Designing a nanobody against ribosomal silencing factor RsfS

Target, RsfS from Bacillota: METKELTQKICEILDFKKAEDITVMDVAELTVIAENFVVATGLNTQHVNSLAENLEDELAKIGVEPIRTEGMREGRWAVLDYGSVIVHIFNDETRLLYSLDKLWGRADNVTKFGRE

Starting nanobody, numbered sequentially rather than by an antibody scheme: EVQLLESGGGEVQPGGSLRLSCAASGFTSGPSMDSWYRQAPGKQREWVSTIILLNIPFYAESVKGRFTISRDNAKNTLYLQMSSLRAEDTAVYYCAKIIITDEGGEPVVLEYWGQGTLVTVKP

Predicted complex (target, then binder):
């Protein structure tokens, strides 16, 4: 699955599960690890865990598995590595999402999903 | 209580290399974001590099290709490998750790800083 198609699918799954502030960041010029980050916020610890689990389950239905994961089931910051796309799911009450925006927010490489 | 201690600073010739270390003690569990910052005399502190979960690294444009951030979770130690050093890299280098933990079931973001280690690149 190509990066843009995978990114779109990930965003659609997270949006359906009511993730907030879904943001796509083009990181190809910032790191060698991936082409895109998808960053999303869960409302609480349980919602972060649910978003991460549901995303993994839904992509598994179409044969897409993460290469590696970290922070699954802790509900604070879950990371799922799908190769060209890396998904970050944060708890709403943390400052990490804002800090990541500052690291990457110097170019037009950021696109909000579902909110125009 | 988390404490951060930088080491590895010193004097080096242009084009030289240094490896900075930042040892963390008193660490509580939780996701963390580890960073290096630097402050040259008379200038504002500037961001150098950050490493996050899955050891994904990020670099300021001024150091990209010359510096490598890494960490060893078993030793609770953050590293900055600096190569091709220039006079403009002269600064006090600080490590910072941002930890997401919980207190009574509520997420808490905690920020810690080291005291700094001086790097001097001779003309």
């Amino acid at each position: 699955m190509e990066t843009k198609e995978l990114t779109q699918k990930i965003c659609e799954i997270l949006d359906f599960k009511k993730a907030e502030d879904i943001t796509v960041m083009d990181v190809a010029e910032l790191t060698v690890i991936a082409e895109n980050f998808v960053v999303a916020t869960g409302l609480n610890t349980q919602h972060v865990n649910s978003l991460a689990e549901n995303l993994e389950d839904e992509l598994a239905k179409i044969g897409v598995e993460p290469i590696r994961t970290e922070g699954m089931r802790e509900g604070r910051w879950a990371v799922l590595d799908y190769g060209s796309v890396i998904v970050h799911i944060f708890n709403d009450e943390t400052r990490l999402l804002y800090s990541l925006d500052k690291l990457w927010g110097r170019a037009d490489n950021v696109t909000k999903f579902g909110r125009e | 209580e988390v404490q951060l201690l930088e080491s590895g600073g010193g004097e080096v010739q242009p084009g030289g290399s240094l490896r900075l270390s930042c040892a963390a003690s008193g660490f509580t569990s939780g996701p963390s974001m580890d960073s290096w910052y630097r402050q040259a005399p008379g200038k504002q502190r500037e961001w150098v590099s950050t490493i996050i979960l899955l050891n994904i690294p990020f670099y300021a444009e001024s150091v990209k290709g010359r510096f490598t951030i890494s960490r060893d979770n078993a030793k609770n130690t953050l590293y900055l490998q600096m190569s091709s050093l220039r006079a403009e890299d002269t600064a006090v280098y600080y490590c910072a750790k941002i930890i997401i933990t919980d207190e009574g079931g509520e997420p808490v973001v905690l920020e810690y800083w080291g005291q700094g280690t001086l790097v001097t690149v001779k003309p």

All structures and binding effects here are model predictions, and experiments might show something different.

1. If F58L and D102R are made in the starting nanobody, binding is predicted to be better. In CDR2, L58 keeps the phenylalanine's contacts with target F37 and W104 and adds target L30. In CDR3, position 102 trades a salt bridge with target R76 for one with target E93. The binder shifts, bringing its M33 against target Y98 and L103 and its Y59 into a backbone hydrogen bond with target L30. Either substitution could be responsible, and both enter the template, the best design so far, on which each new mutant is built.

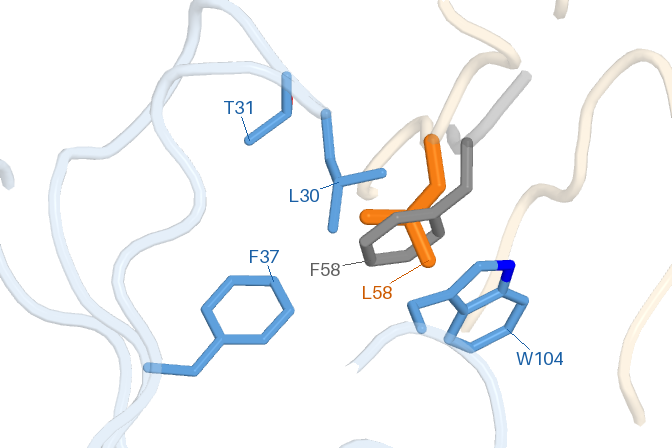
Binder F58L beside target L30, T31, F37 and W104, with the old side chain gray, the new one orange and target residues blue. Each close-up shows one of several predicted models, with close polar atoms joined by dashes; some don't hold up in repeat predictions, and the text doesn't count them.

2. The prediction for G30L with L53F is a large loss in affinity. Binder G30 has no lasting contact in the template, whereas L53 lies against target E70, W77 and V79. A phenyl ring may be too bulky there, but the mutant has no reliable modelled placement to confirm this. The template stays.

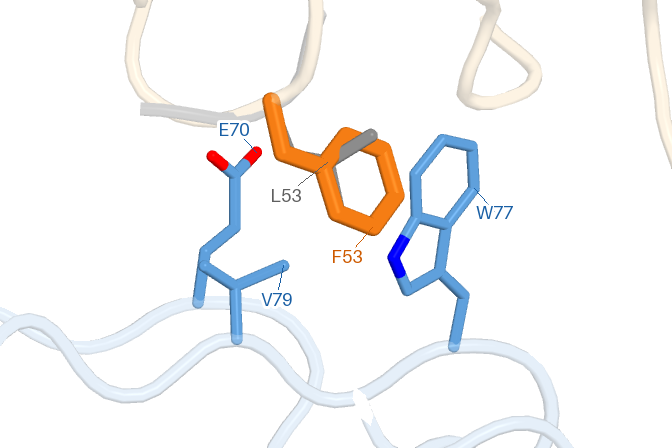
Binder L53F with target E70, W77 and V79.

3. Under P31D and L54Y, predicted binding is severely impaired. In the template, P31 of CDR1 rests on target R76 and W77. Binder L54 fits against target R68, T69, E70 and V79, with backbone hydrogen bonds to R68 and E70. No convincing complex emerges, perhaps because a charge or a large ring disturbs this packing. Neither substitution is kept.

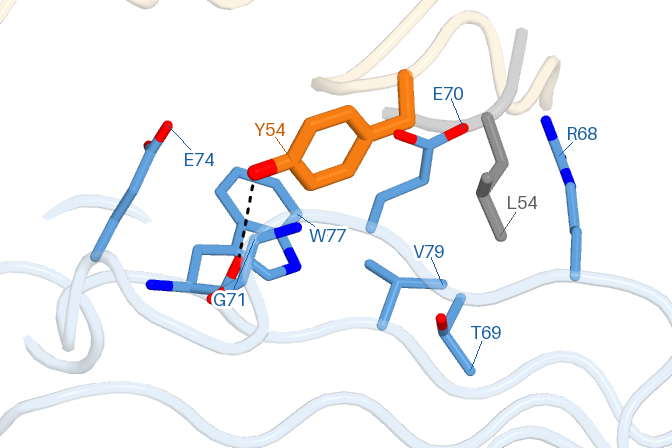
Binder L54Y with target R68, T69, E70, W77 and V79.

4. The S32T, I56L mutant is set against the template, and its computed binding is far inferior. Binder position 32 only grazes the target before and after. Binder I56 touches target I33, F37 and I86, but leucine misses F37, and binder K64 also leaves target L30. Side-chain branching may matter at 56, although such modest changes hardly explain so large a drop. The template stands.

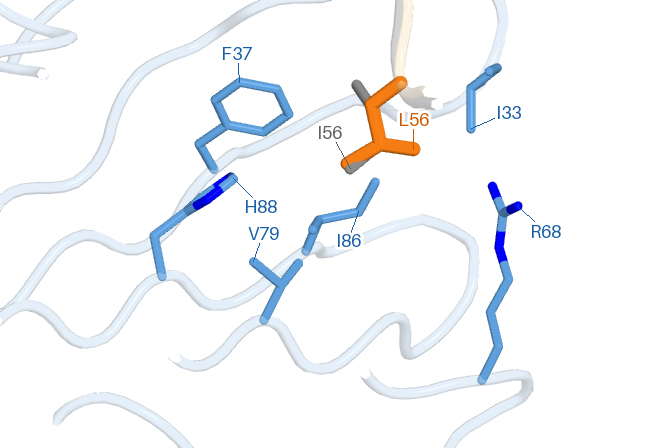
Binder I56L with target I33, F37 and I86.

5. If I56T and L58F are made, binding is expected to be much poorer. The template's I56 and L58 together cover a hydrophobic patch of target L30, I33, F37, I86 and W104, and the mutant cannot be placed with confidence. Since F58 merely restores the starting residue, suspicion falls more on the small, polar threonine, though the two effects are not separated. Both are dropped.

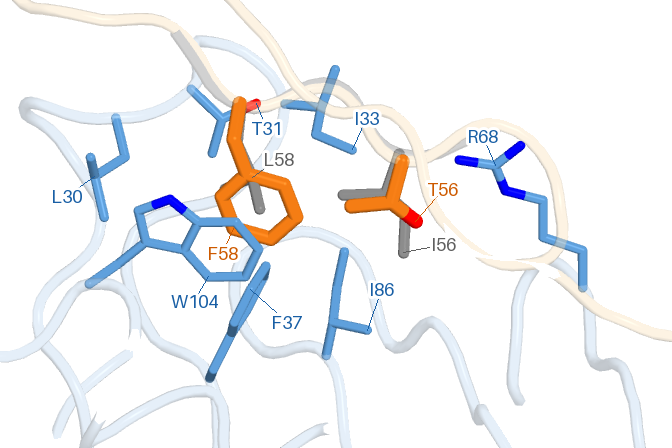
Binder L58F and I56T, overlaid on the earlier design's pose, with target L30, I33, F37, I86 and W104.

6. For S32M, I100L and T101I, the forecast is a steep loss in affinity. Template S32 and T101 only brush the target, while I100 makes backbone hydrogen bonds to target R76 and Y98 and contacts target T94, L97 and Y98. Disturbing this CDR3 anchor is a plausible cause, but the mutant's bound arrangement is uncertain. The template is retained.

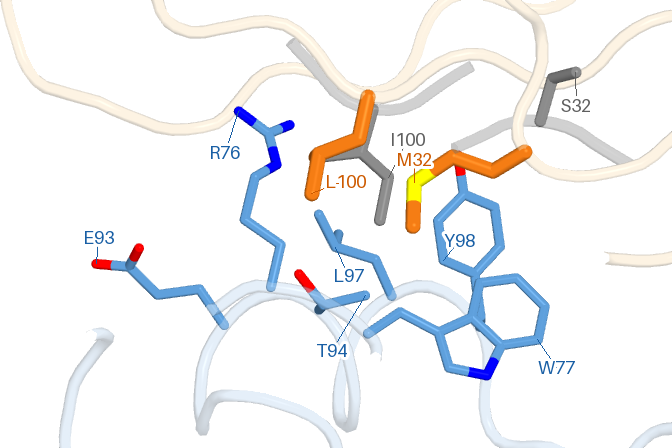
Binder I100L and S32M with target R76, W77, T94, L97 and Y98.

7. Modelled binding under M33Y and P57M is greatly weakened. Binder M33 normally sits among target W77, Y98, L103 and W104, while P57 touches target I33 and makes a backbone hydrogen bond to target T31. Tyrosine might crowd the first site, or losing proline might loosen CDR2, but there is no dependable structure to decide. Neither is adopted.

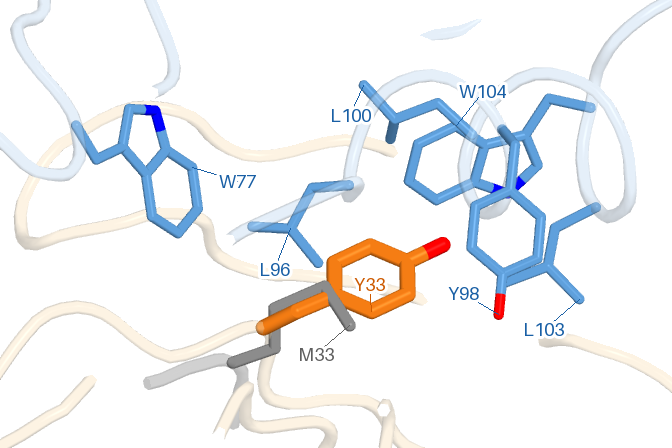
Binder M33Y with target W77, Y98, L103 and W104.

8. Compared with the template, the L53P, P107D mutant has superior predicted binding. P53 keeps the leucine's contacts with target E70, W77 and V79, and neighbouring binder I52 gains target F37. Proline restricts the backbone and may hold CDR2 in a suitable shape. In CDR3, P107 lay against target E93, whereas D107 forms a salt bridge with target R76, despite the like charge of E93 nearby. Binder R102 loses its bridge to E93, and binder I100 its hydrogen bond to target Y98. Both substitutions join the template.

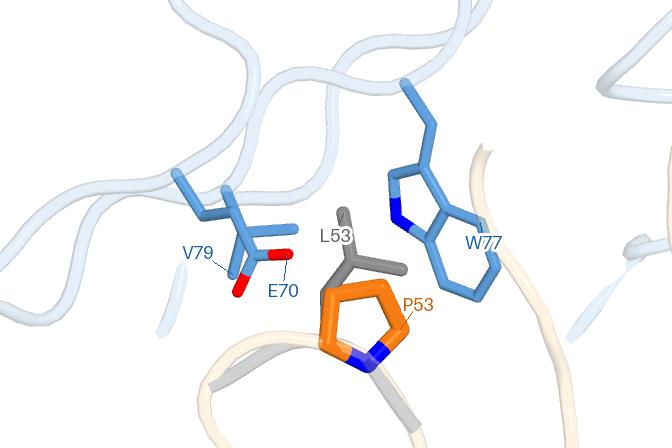
Binder L53P with target E70, W77 and V79.

9. If N55D, T101V and G104D are made, binding is expected to be better. Binder positions 55 and 104 have no persistent contact before or after, and 101 still only skims target R76, so direct contacts do not explain the gain. Elsewhere, binder M33 and I100 gain target W77, and R102 hydrogen-bonds to the backbone of target E74. Meanwhile M33 leaves target Y98, and binder K64 stops resting on target L30 and T31. The loops may be settling differently. All three substitutions are carried forward.

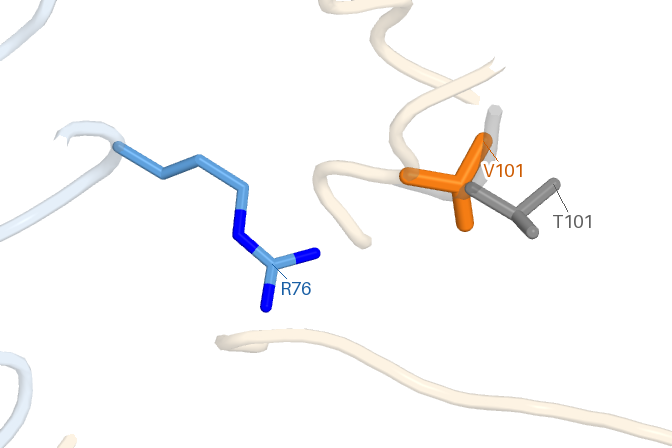
Binder T101V with target R76.

10. The prediction for L54D with Y59F is a major loss in affinity. Template Y59 bonds to target L30 backbone to backbone, which phenylalanine could also do. Aspartate at 54, however, would replace leucine's packing with a negative charge beside target E70. That makes it the likelier cause, though no trustworthy complex is obtained. The template is unchanged.

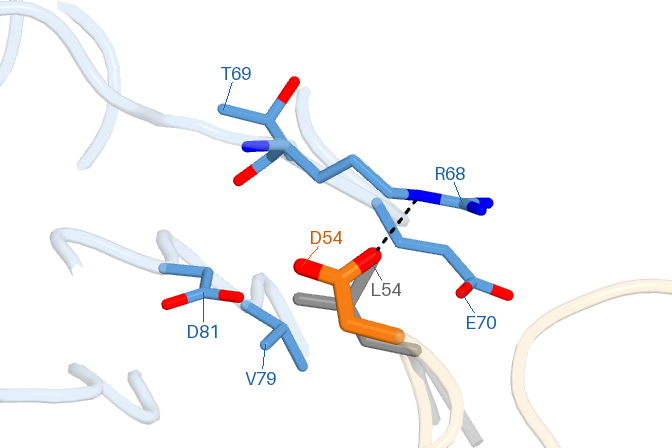
Binder L54D with target R68, T69, E70, V79 and D81.

11. Under L58R and R102H, computed binding is strongly impaired. R58 still touches target W104 and hydrogen-bonds to the backbone of target L103, but gives up target L30 and F37. H102 loses the arginine's contacts with target E74 and R76, and binder P31, W47 and I52 also lose packing. A new hydrogen bond seems poor compensation for placing a charge in a hydrophobic patch, although H102 may share the blame. Both are discarded.

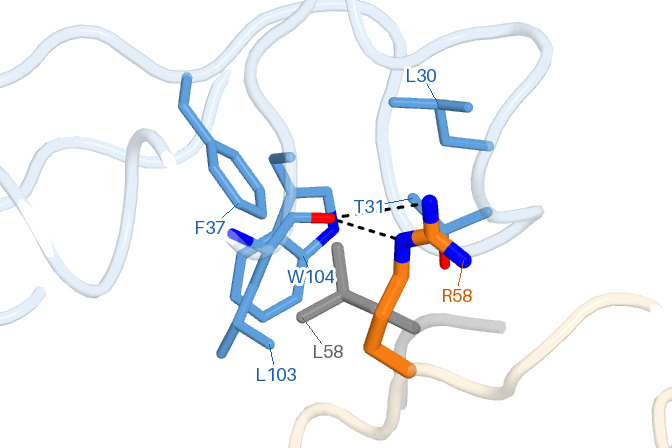
Binder L58R with target L30, F37, L103 and W104.

12. Set against the template, the M33Y, I52A, R102M mutant is predicted to bind far less well. Y33 keeps target W77 and exchanges target L103 for L96 and L100. Alanine at 52 loses the isoleucine's contacts with target F37 and W77, probably leaving a gap. M102 cannot make arginine's hydrogen bond to target E74 and only grazes target T45 and R76. Any of these could contribute, and none is kept.

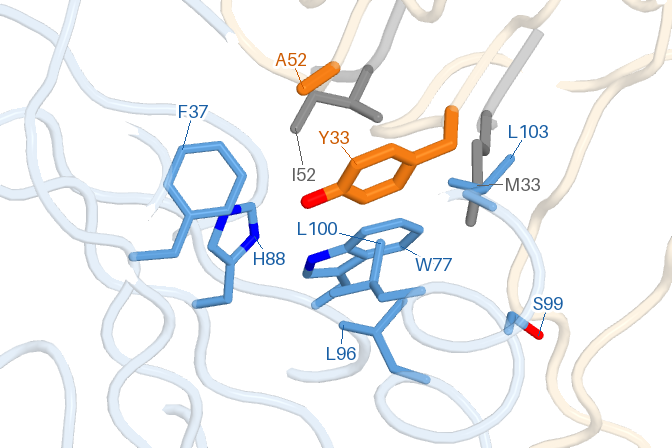
Binder M33Y and I52A with target F37, W77, L96, L100 and L103.

13. If L54Y and D107R are made, binding is predicted to be much poorer. Tyrosine again replaces the leucine fitted against target R68 to E70. Template D107 hydrogen-bonds to target N91 and lies against target T94 and R76, so arginine there could meet a like charge. The mutant finds no well-defined position, and the template stays.

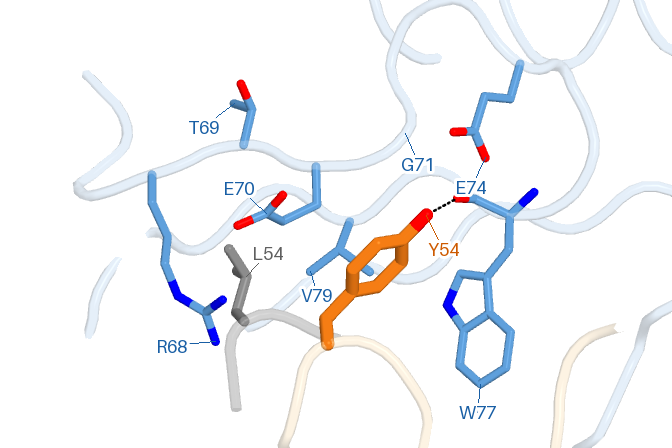
Binder L54Y with target R68, T69, E70, W77 and V79.

14. For L54V with E106R, the expectation is a large loss in affinity. V54 retains leucine's partners and backbone hydrogen bonds, and R106 turns a like-charge approach to target E93 into a salt bridge. These local contacts do not explain the result. Elsewhere, binder I56 and K64 gain packing, but P31 and I100 lose target R76 and P53 loses target V79. An attractive new charge pair evidently need not improve the whole interface. Neither substitution is retained.

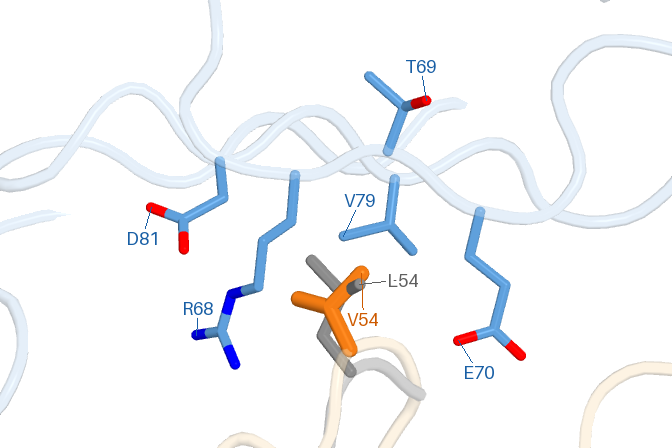
Binder L54V with target R68, T69, E70 and V79.

15. Predicted binding under I52T and L54Y is sharply reduced. Threonine puts a hydroxyl where binder I52 meets the rings of target F37 and W77, and tyrosine enlarges the side chain facing target R68 to E70. Like the earlier L54Y mutants, this one has no reliable placement. That implicates tyrosine, although it never appears alone. The template holds.

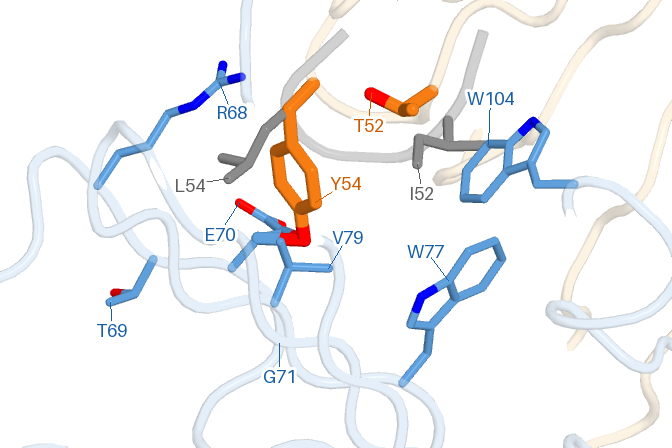
Binder L54Y and I52T with target R68, E70, W77, V79 and W104.

16. Beside the template, the L54E, I56V, L58Q mutant shows far inferior computed binding. Glutamate would bring a like charge toward target E70, valine shortens the side chain on target I33 and I86, and glutamine offers a polar group to target L30, F37 and W104. No credible complex results, plausibly because CDR2 loses much of its hydrophobic face. All three are dropped.

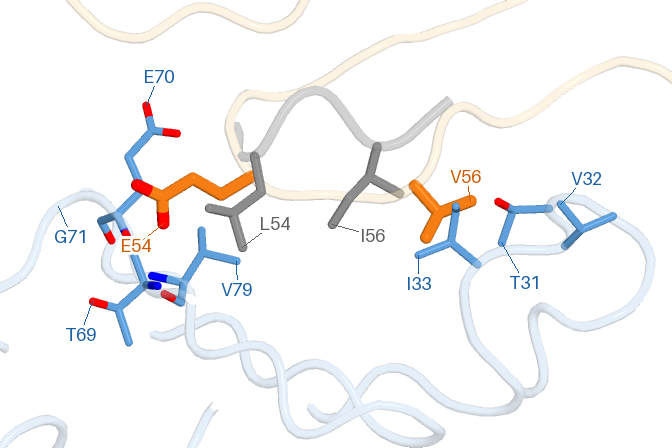
Binder L54E and I56V, overlaid on the earlier design's pose, with target I33, T69, E70 and V79.

17. If T50F, L54N and R102H are made, binding is expected to be far poorer. F50 reaches target L103 and W104, where threonine only brushed L103. N54 keeps the backbone hydrogen bonds but loses packing against target T69, E70 and V79, and H102 loses the bond to target E74. Binder I52 gains target H88 and D107 bridges to target R76, yet the gains apparently cannot offset the losses. The template is kept.

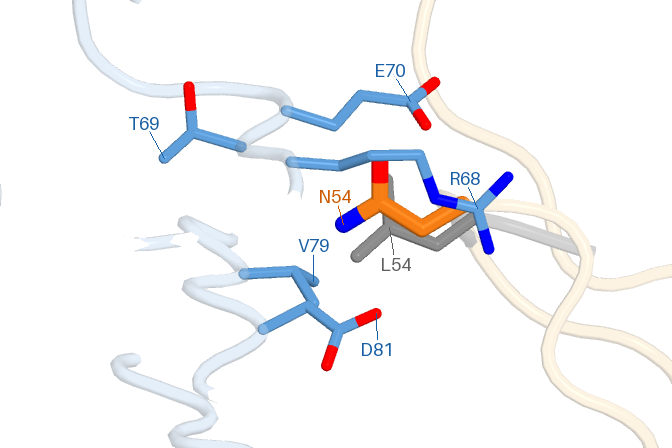
Binder L54N with target R68, T69, E70 and V79.

18. The forecast for P31G with T50V is a heavy loss in affinity. G31 gives up proline's packing against target R76 and W77, barely reaching target E70, and may make CDR1 more flexible. V50 trades a light touch on target L103 for contact with W104. Binder M33 and K64 regain some earlier contacts, but M33 loses target L103, I100 loses target W77 and R102 loses target E74. Neither substitution is carried forward.

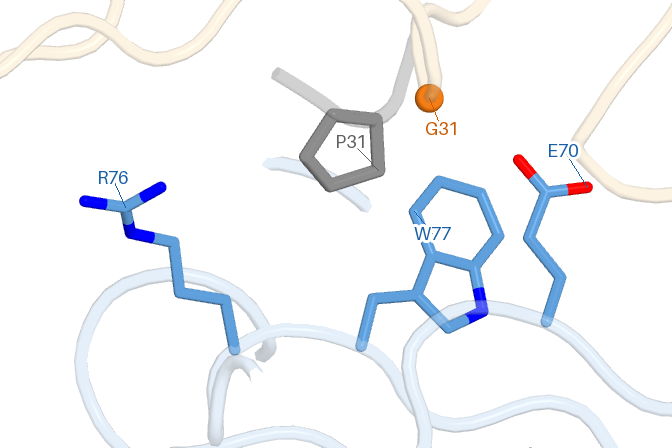
Binder P31G with target E70, R76 and W77.

The best design overall is mutant 9, which carries L53P, N55D, F58L, T101V, D102R, G104D and P107D. It is predicted to bind far better than the starting nanobody, with a confidently modelled interface.

Final sequence: EVQLLESGGGEVQPGGSLRLSCAASGFTSGPSMDSWYRQAPGKQREWVSTIIPLDIPLYAESVKGRFTISRDNAKNTLYLQMSSLRAEDTAVYYCAKIIIVREDGEDVVLEYWGQGTLVTVKP

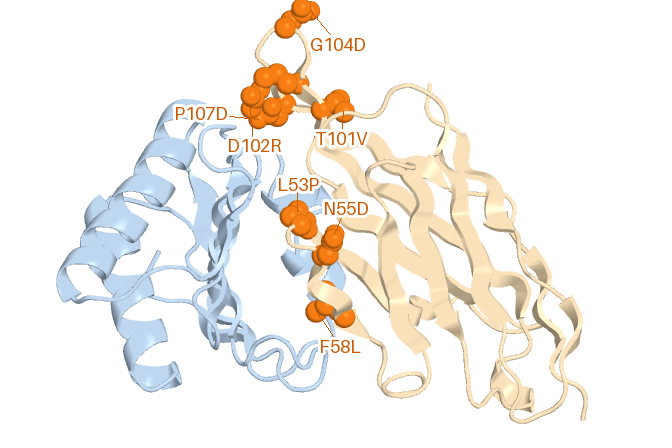
The whole final complex, with the target pale blue, the binder pale orange and side chains that differ from the start as orange spheres.

The predictions favor an interface built around a hydrophobic CDR2. Binder I52 and P53 cover target F37, W77 and V79, L54 lies along target R68 to E70, I56 meets target I33 and I86, and L58 meets target L30, F37 and W104. Backbone hydrogen bonds from binder positions 54, 57 and 59 secure this stretch. Leucine appears preferred at 54, since every mutant with an aromatic, acidic, polar or shorter residue there fares far worse, though each carries other substitutions too.

Around this core, the predictions favor binder P31, M33 and I100 as nonpolar partners for target W77, with framework W47 against target L30 and L103 and K64 bonding to the backbone of target A28 and E29. The CDR3 edge suits hydrogen-bonding side chains, with R102 reaching target E74 and D107 reaching target N91. The predictions argue against polar or charged residues at binder positions 52, 54, 56 and 58, large rings at 53 and 54, and replacing the prolines at 31 and 57. They also discourage giving up established packing for a new salt bridge or hydrogen bond.